Designing a minibinder against a NIPSNAP domain protein

Near the end of a helix in a NIPSNAP domain-containing protein from Bacteroidota sits a phenylalanine, a greasy ring immediately following a negatively charged glutamate. Both belonged to the site where a 90-residue minibinder was modelled. The structures and effects described here came from computational prediction, not measurement, and real binding may differ.

Target sequence, possibly a single domain of the protein: MFIERNVFYLKFGASRAAIQLWKDYLSAAHEFDDQIQARLLTDLSGTGYVLVLELTYPTYAELEPSRCRLTQLPSWREFYQKFIPLCERSERTLYKTEVAY

Starting binder: MSERDEPLTWDGIEARAAFLFMGVLRGMSARRVFEKVERVKRRVTDPGQRRIVEEYQRRLAGAAHRRSKAQAEEAYRDFLAAFRALRAAR

Modelled complex:
Amino acid sequence: MFIERNVFYLKFGASRAAIQLWKDYLSAAHEFDDQIQARLLTDLSGTGYVLVLELTYPTYAELEPSRCRLTQLPSWREFYQKFIPLCERSERTLYKTEVAY
Amino acid sequence: MSERDEPLTWDGIEARAAFLFMGVLRGMSARRVFEKVERVKRRVTDPGQRRIVEEYQRRLAGAAHRRSKAQAEEAYRDFLAAFRALRAAR
Repeated sequence: MFIERNVFYLKFGASRAAIQLWKDYLSAAHEFDDQIQARLLTDLSGTGYVLVLELTYPTYAELEPSRCRLTQLPSWREFYQKFIPLCERSERTLYKTEVAY
Repeated sequence: MSERDEPLTWDGIEARAAFLFMGVLRGMSARRVFEKVERVKRRVTDPGQRRIVEEYQRRLAGAAHRRSKAQAEEAYRDFLAAFRALRAAR
């Protein structure tokens, strides 16, 4: 089990718009392919205007972009182009799940 | 109240229409198209949006039944044109 954690640092005041764009896309994507496992998080404290997308992959092969269930879906590029202007920068980290309860 | 009960945004409806179109290109049945659009319709409150979605449902399901990619493309293209025109008129 592997986790891709994307931390997006949003422009000031952009959180509501960014959250709604991701909610719209992720809900539609999951209704289309229920094997997509995604978690969308926002800062509760600390640095403001942070949006975290965590993707869970059951196999190592699915970490490869050409095999990513979410980014291969229709409309990904059009959706992502709407999101990019709301972001200042992003960070991406990959994790291996050693245990989960 | 779950997020599934909230009215869909313009972008939320459009995204679902795009996924349904690609589903038909991948062999989604007419019955499944009809069922999925019925779920979308429950979350559409604007009468203009609803009319456009209902027309799309009929045409896309018909295209799926006939297994016609060309008819599915026409249905989706006409949906986008009508939907975006309505959005711009707001």

At the start, the binder's first helix laid F19 against that phenylalanine, target F32, and paired R16 with the glutamate, target E31. Each design was made from the best so far, called the template, and compared with it. All mutations were in the binder.

With A15→F/A70→E, the binder was predicted to grip the target far better. On helix 1, alanine 15 had only grazed target A28, whereas phenylalanine packed against target L21, D24, Y25 and F79. Position 70, on helix 4, had no steady contact either way. Filling a largely hydrophobic pocket was the likely benefit, though the mutations were not separated. Both entered the template.

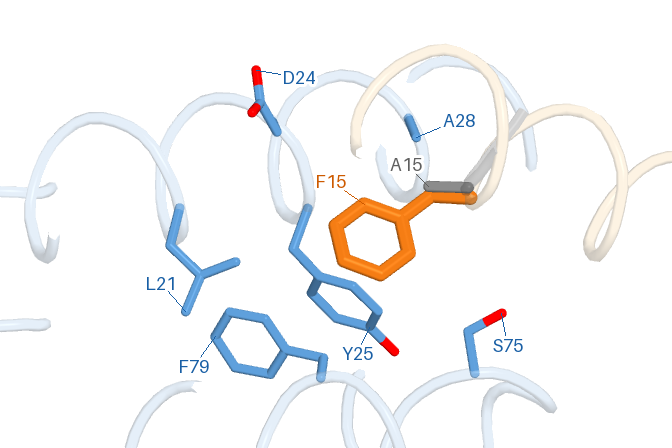
A15→F among target L21, D24, Y25 and F79, with the old side chain gray, the new one orange and target residues blue. Dashes in these pictures mark polar contacts in a single prediction; some don't hold up in repeat predictions, and the text doesn't count them.

If the binder took on R16→D, its engagement was expected to be severely impaired. This helix 1 arginine had hydrogen-bonded to target S27, rested on A28 and formed a salt bridge with E31. Aspartate, short and negative, merely brushed A28. Binder K36 and R39 gained salt bridges to E31, apparently without making up the loss.

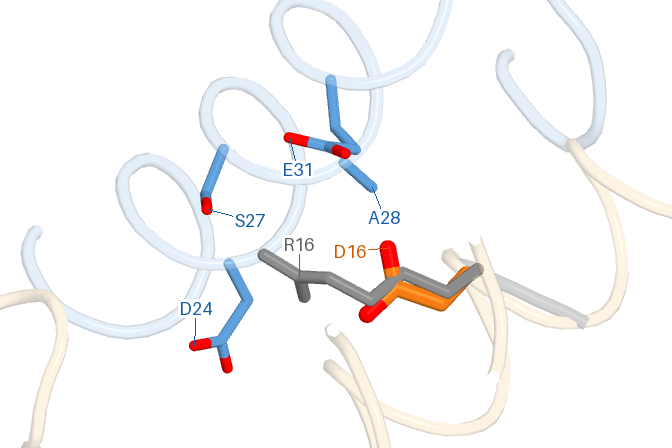
R16→D beside target S27, A28 and E31.

When R16→L/F19→Y was introduced into the template, predicted binding declined sharply. The mutations removed a charge facing target E31 and added a hydroxyl to the ring beside target F32. The binder could not be placed reliably, so there were no new contacts to interpret.

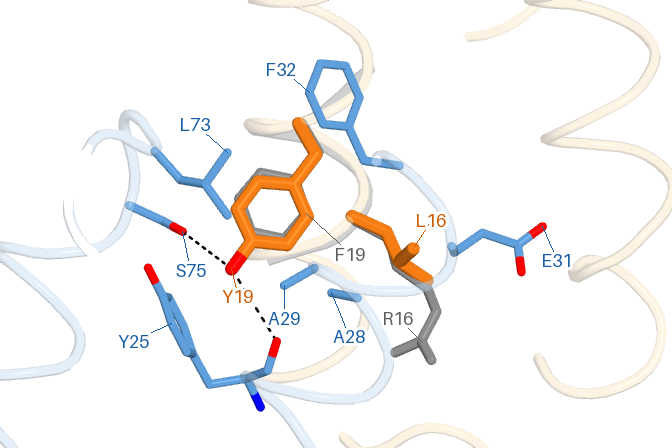
R16→L/F19→Y with target Y25, A28, E31, F32 and L73.

With E3→A, the modelled grip was about the same. Glutamate 3, in the binder's opening loop, had made a salt bridge with target K23 that alanine could not keep. That pairing seemed to contribute little, and the template stayed unchanged.

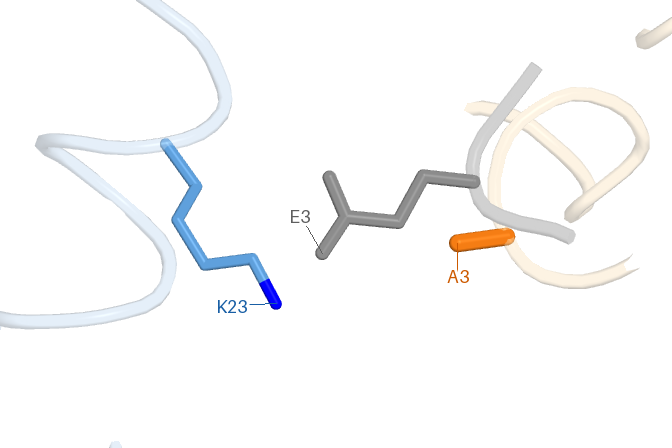
E3→A near target K23.

If the binder carried F19→Y alone, its engagement was predicted to suffer. Tyrosine kept the packing against target Y25, A28, A29, F32, L73 and P74, and turned a contact with S75 into a hydrogen bond. Holding a hydroxyl in this mostly nonpolar patch may have cost more than the bond repaid.

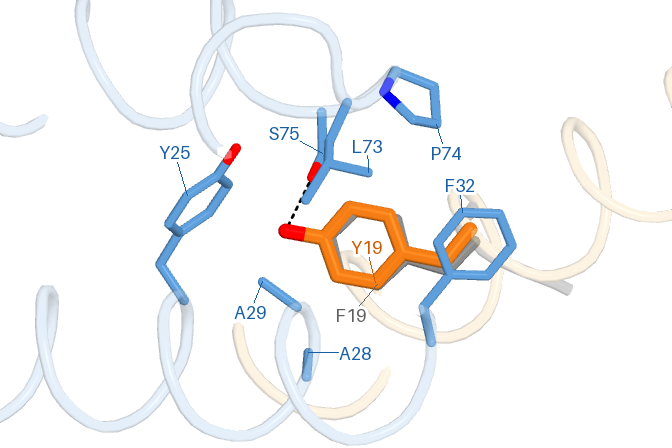
F19→Y among target Y25, F32, L73, P74 and S75.

When F15→N went into the template, computed binding fell steeply. Asparagine still touched target Y25 and hydrogen-bonded to the backbone of D24, but lost L21 and F79. This single mutation supported the idea that hydrophobic bulk at position 15 had driven the earlier gain.

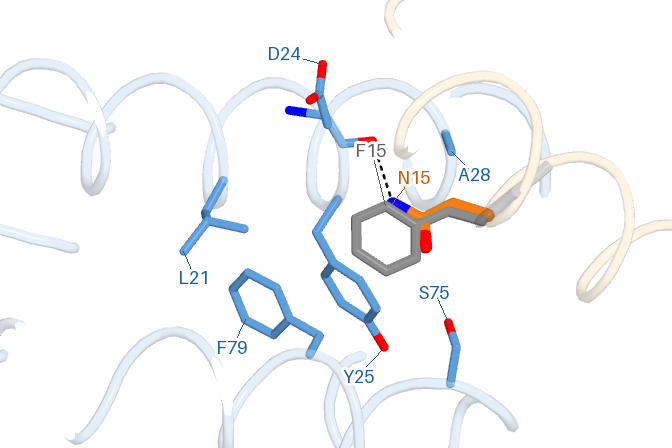
F15→N among target L21, D24, Y25 and F79.

With E14→F/F19→G/M22→Y/R84→H, the binder was predicted to hold the target less well. On helix 1, F14 packed against target E78 in place of a like charge, and Y22 kept the contact with target P74. But glycine gave up nearly all the packing at position 19, probably the main cost, and H84 on helix 4 lost a salt bridge to E78.

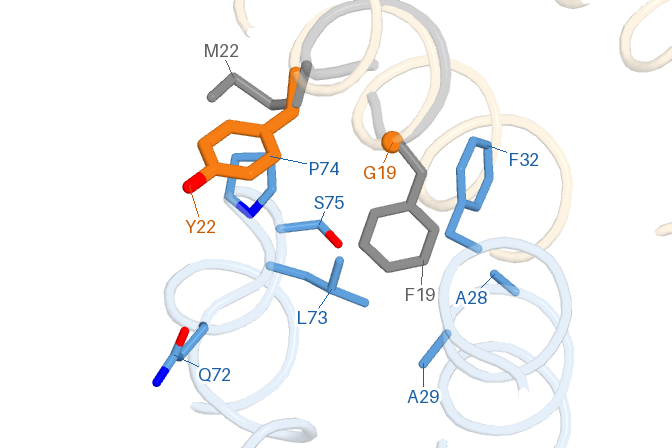
F19→G/M22→Y with target A28, F32, L73 and P74.

If the binder took on E14→V/R16→N, weaker engagement was expected. Valine removed the negative charge near target E78 but made no steady contact. Asparagine kept target A28 while losing S27 and E31, and binder R43 and R84 lost their salt bridges too. These losses plausibly outweighed a new bridge from binder R39 to E31.

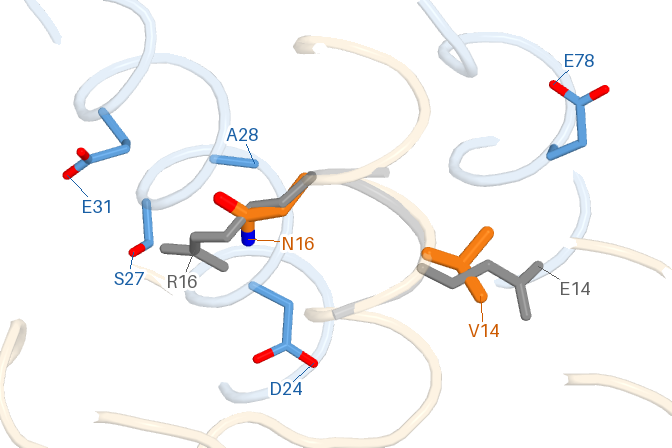
E14→V/R16→N with target S27, A28, E31 and E78.

When G12→K was introduced, predicted binding dropped a long way, and no dependable binding arrangement emerged. The glycine, on helix 1, had just skimmed target D24. Although lysine might seem a natural partner for aspartate, there may have been no room for so long a side chain.

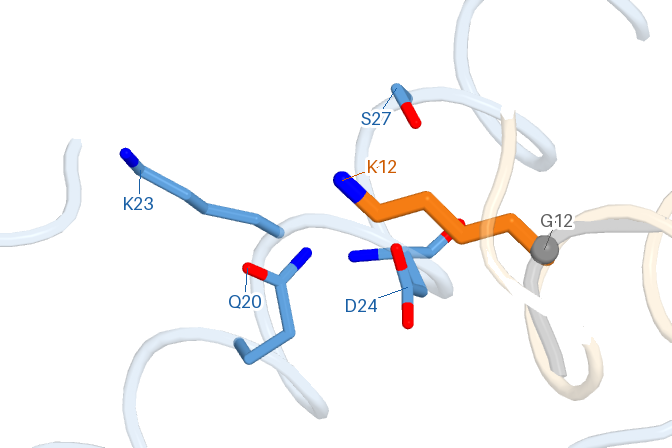
G12→K laid onto the earlier design's pose, near target Q20, K23, D24 and S27.

With E14→L/R26→V, the modelled grip was worse. Leucine replaced a like-charge approach to target E78 with packing. Farther along helix 1, valine lost the arginine's light touch on target F32, and binder F19 slipped off target P74. Once more, removing the apparent repulsion did not produce a better design.

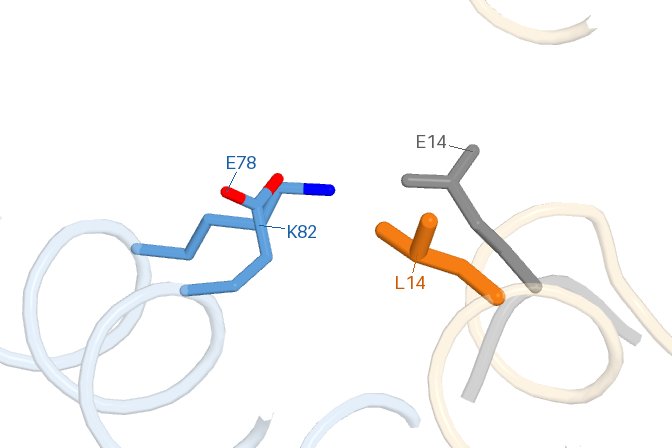
E14→L beside target E78 and K82.

If the binder adopted E3→Y/G12→N/R16→Y/G23→W, its engagement was predicted to be impaired. N12 hydrogen-bonded to the backbone of target D24, while Y16 and W23 on helix 1 packed against target F32. However, position 3 lost its salt bridge to target K23, and position 16 and binder R43 lost theirs to target E31. Extra packing apparently could not replace those charge pairs.

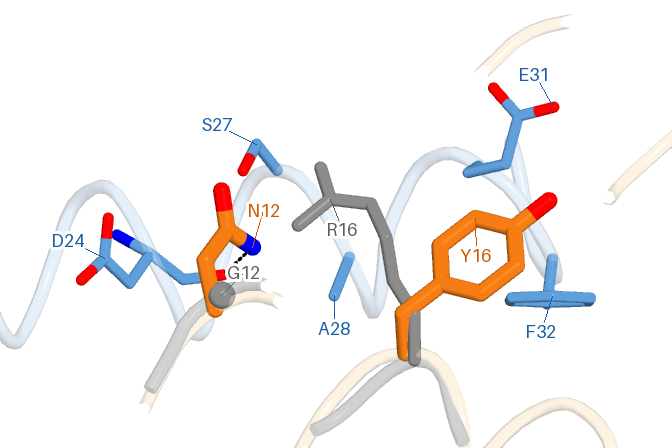
G12→N/R16→Y with target D24, S27, E31 and F32.

When R16→S/F19→M/M22→F/R43→H was introduced, computed binding declined heavily. Methionine preserved much of the packing at position 19, and F22 reached target F32 as well as P74. Yet serine only brushed target A28, and neither it nor H43, on helix 2, kept a salt bridge to target E31. No mutation could be blamed alone.

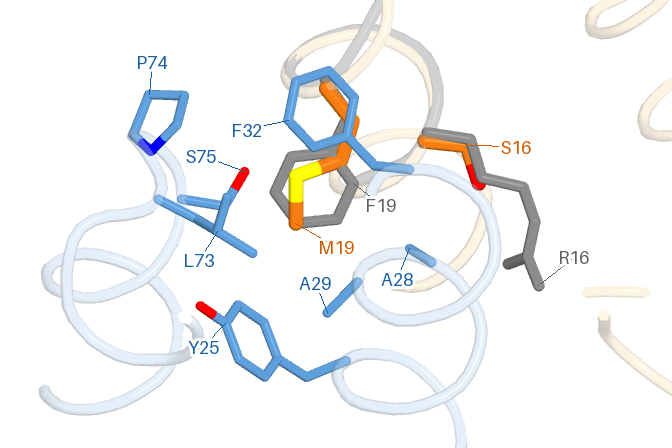
R16→S/F19→M with target Y25, A28, F32 and L73.

With F21→H/M22→A/L25→Q/L80→R, the binder was predicted to grip better. On helix 4, R80 formed a salt bridge with target E78 where leucine had made no steady contact. On helix 1, alanine 22 still met target P74, while positions 21 and 25 became more polar and stayed off the interface. The new charge pair was a plausible contributor, but was never isolated. All four mutations joined the template.

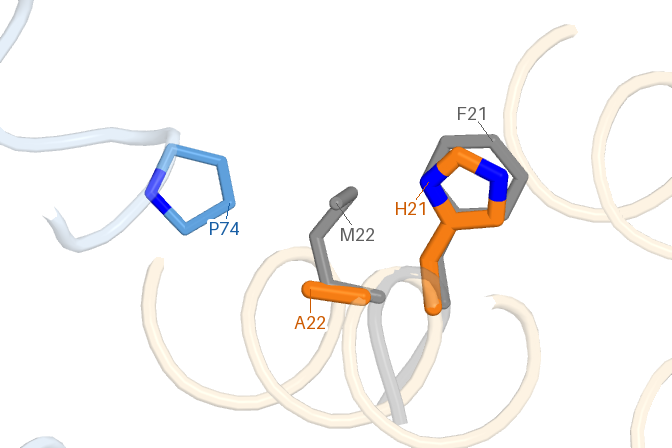
F21→H/M22→A near target P74.

If this template took on F15→L/F19→H/K36→F/R43→Q, its engagement was expected to be greatly weakened. Leucine missed target L21 and F79, and histidine hydrogen-bonded to target S75 but left Y25, A29 and L73. On helix 2, F36 and Q43 gave up a backbone hydrogen bond and a salt bridge, respectively, to target E31. Packing and polar contacts thus eroded together.

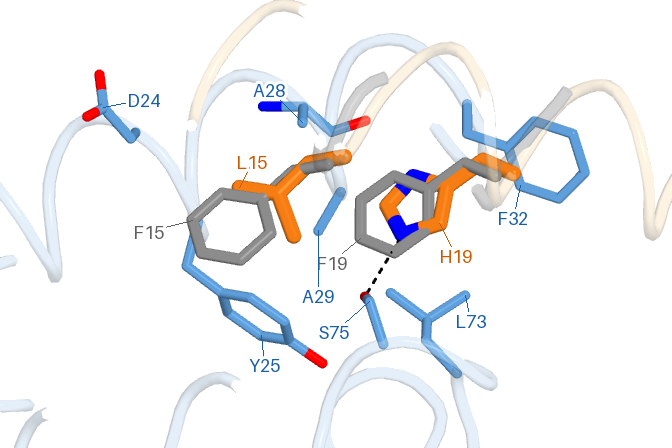
F15→L/F19→H with target D24, Y25, F32 and S75.

When E6→R was introduced, predicted binding improved, and the mutation was carried forward. Neither residue at this loop position touched the target steadily, so direct contacts did not explain the gain. Binder R16, L20 and K36 did gain packing against target F32, perhaps through a small shift in the binder's position.

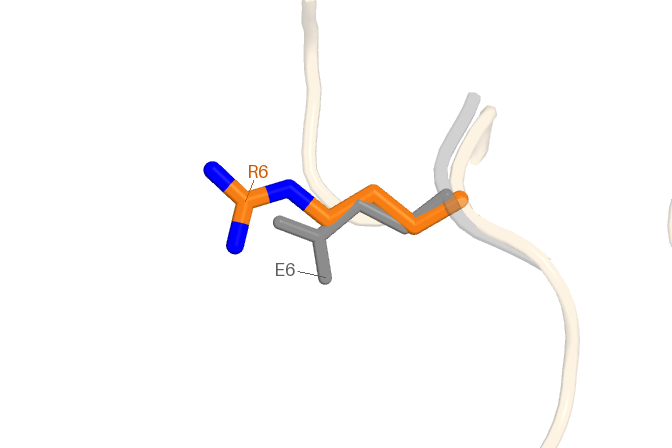
E6→R, with no target residue close enough to be drawn.

With F15→M/F19→V/L20→V/A22→P, the computed grip was far worse, and the binder's placement became uncertain. The original residues had covered the hydrophobic surface that included target L21, Y25, F32 and P74. Losing both rings probably hurt, and proline may also have distorted helix 1.

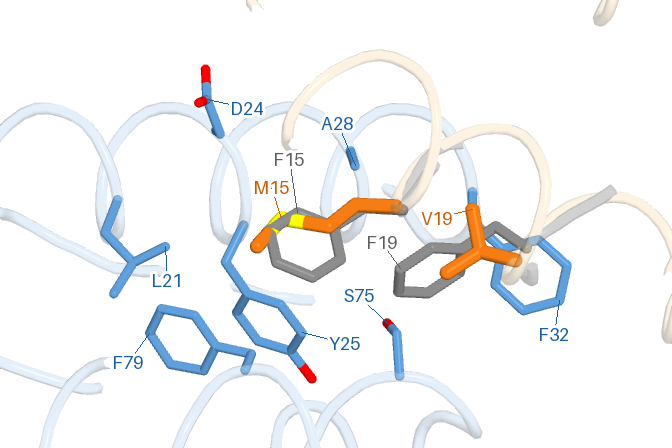
F15→M/F19→V with target L21, Y25, F32 and F79.

If the binder carried R16→L alone, its engagement was predicted to weaken. Leucine packed against target A28 and E31, but could supply neither the hydrogen bond to S27 nor the salt bridge to E31. Like the other replacements here, it suggested that arginine's reach and positive charge suited this spot.

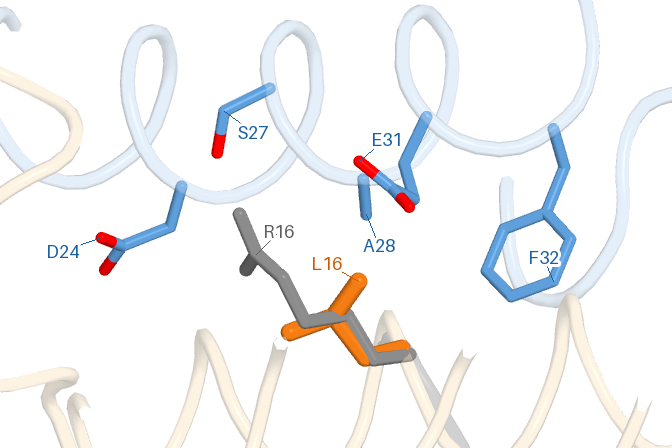
R16→L beside target S27, A28, E31 and F32.

When F19→Y/L20→D went into the template, modelled binding declined steeply. Tyrosine lost target Y25, aspartate lost the leucine's contact with target F32, and binder R16, M28 and K36 also came away from F32. A negative charge near that ring and target E31 probably compounded the cost of tyrosine.

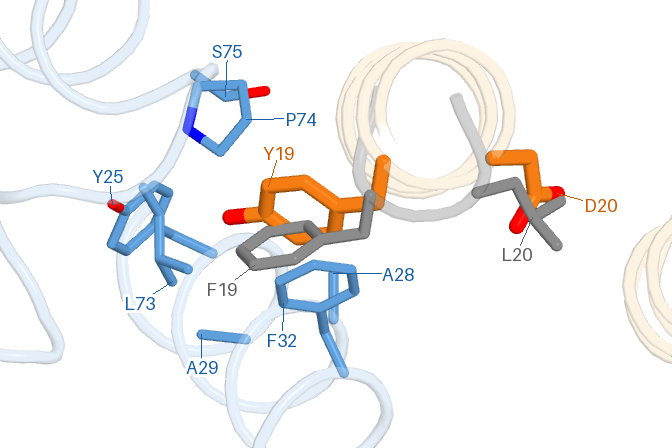
F19→Y/L20→D with target Y25, F32, L73 and P74.

The best design overall carried E6→R/A15→F/F21→H/M22→A/L25→Q/A70→E/L80→R. It was predicted to bind far better than the starting binder, with a confidently modelled interface.

Final binder: MSERDRPLTWDGIEFRAAFLHAGVQRGMSARRVFEKVERVKRRVTDPGQRRIVEEYQRRLAGAAHRRSKEQAEEAYRDFRAAFRALRAAR

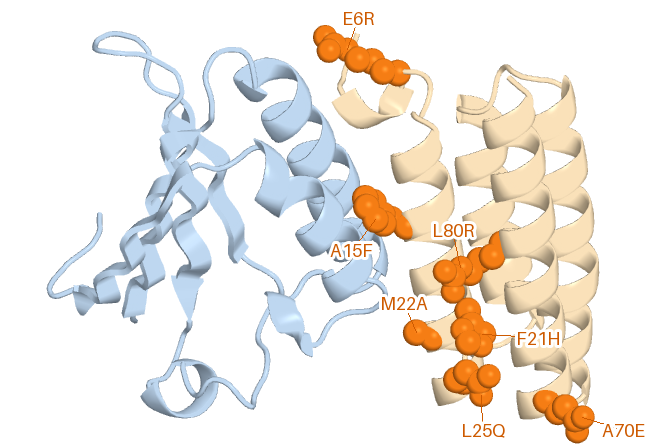
The whole final complex, with the target pale blue, the binder pale orange and side chains that differ from the start as orange spheres.

Against this target, the predictions favored an interface carried by binder positions 15, 16 and 19. Phenylalanine suited position 15, against target L21, Y25 and F79, and position 19, against target Y25, A29, F32 and L73. Position 16 did best with arginine, reaching target S27 and E31. Nearby, the best design had a nonpolar L20 on target F32, and alanine at 22 sufficed to touch target P74.

Around that core, the predictions favored positive side chains, with binder K36 and R43 facing target E31 and binder R80 and R84 facing target E78, although none was tested alone. Arginine at position 6 helped without direct contact. The changes to avoid were smaller or more polar residues at 15 and 19, even when they added a hydrogen bond, replacement of R16, lysine at 12, and probably a negative charge at 20.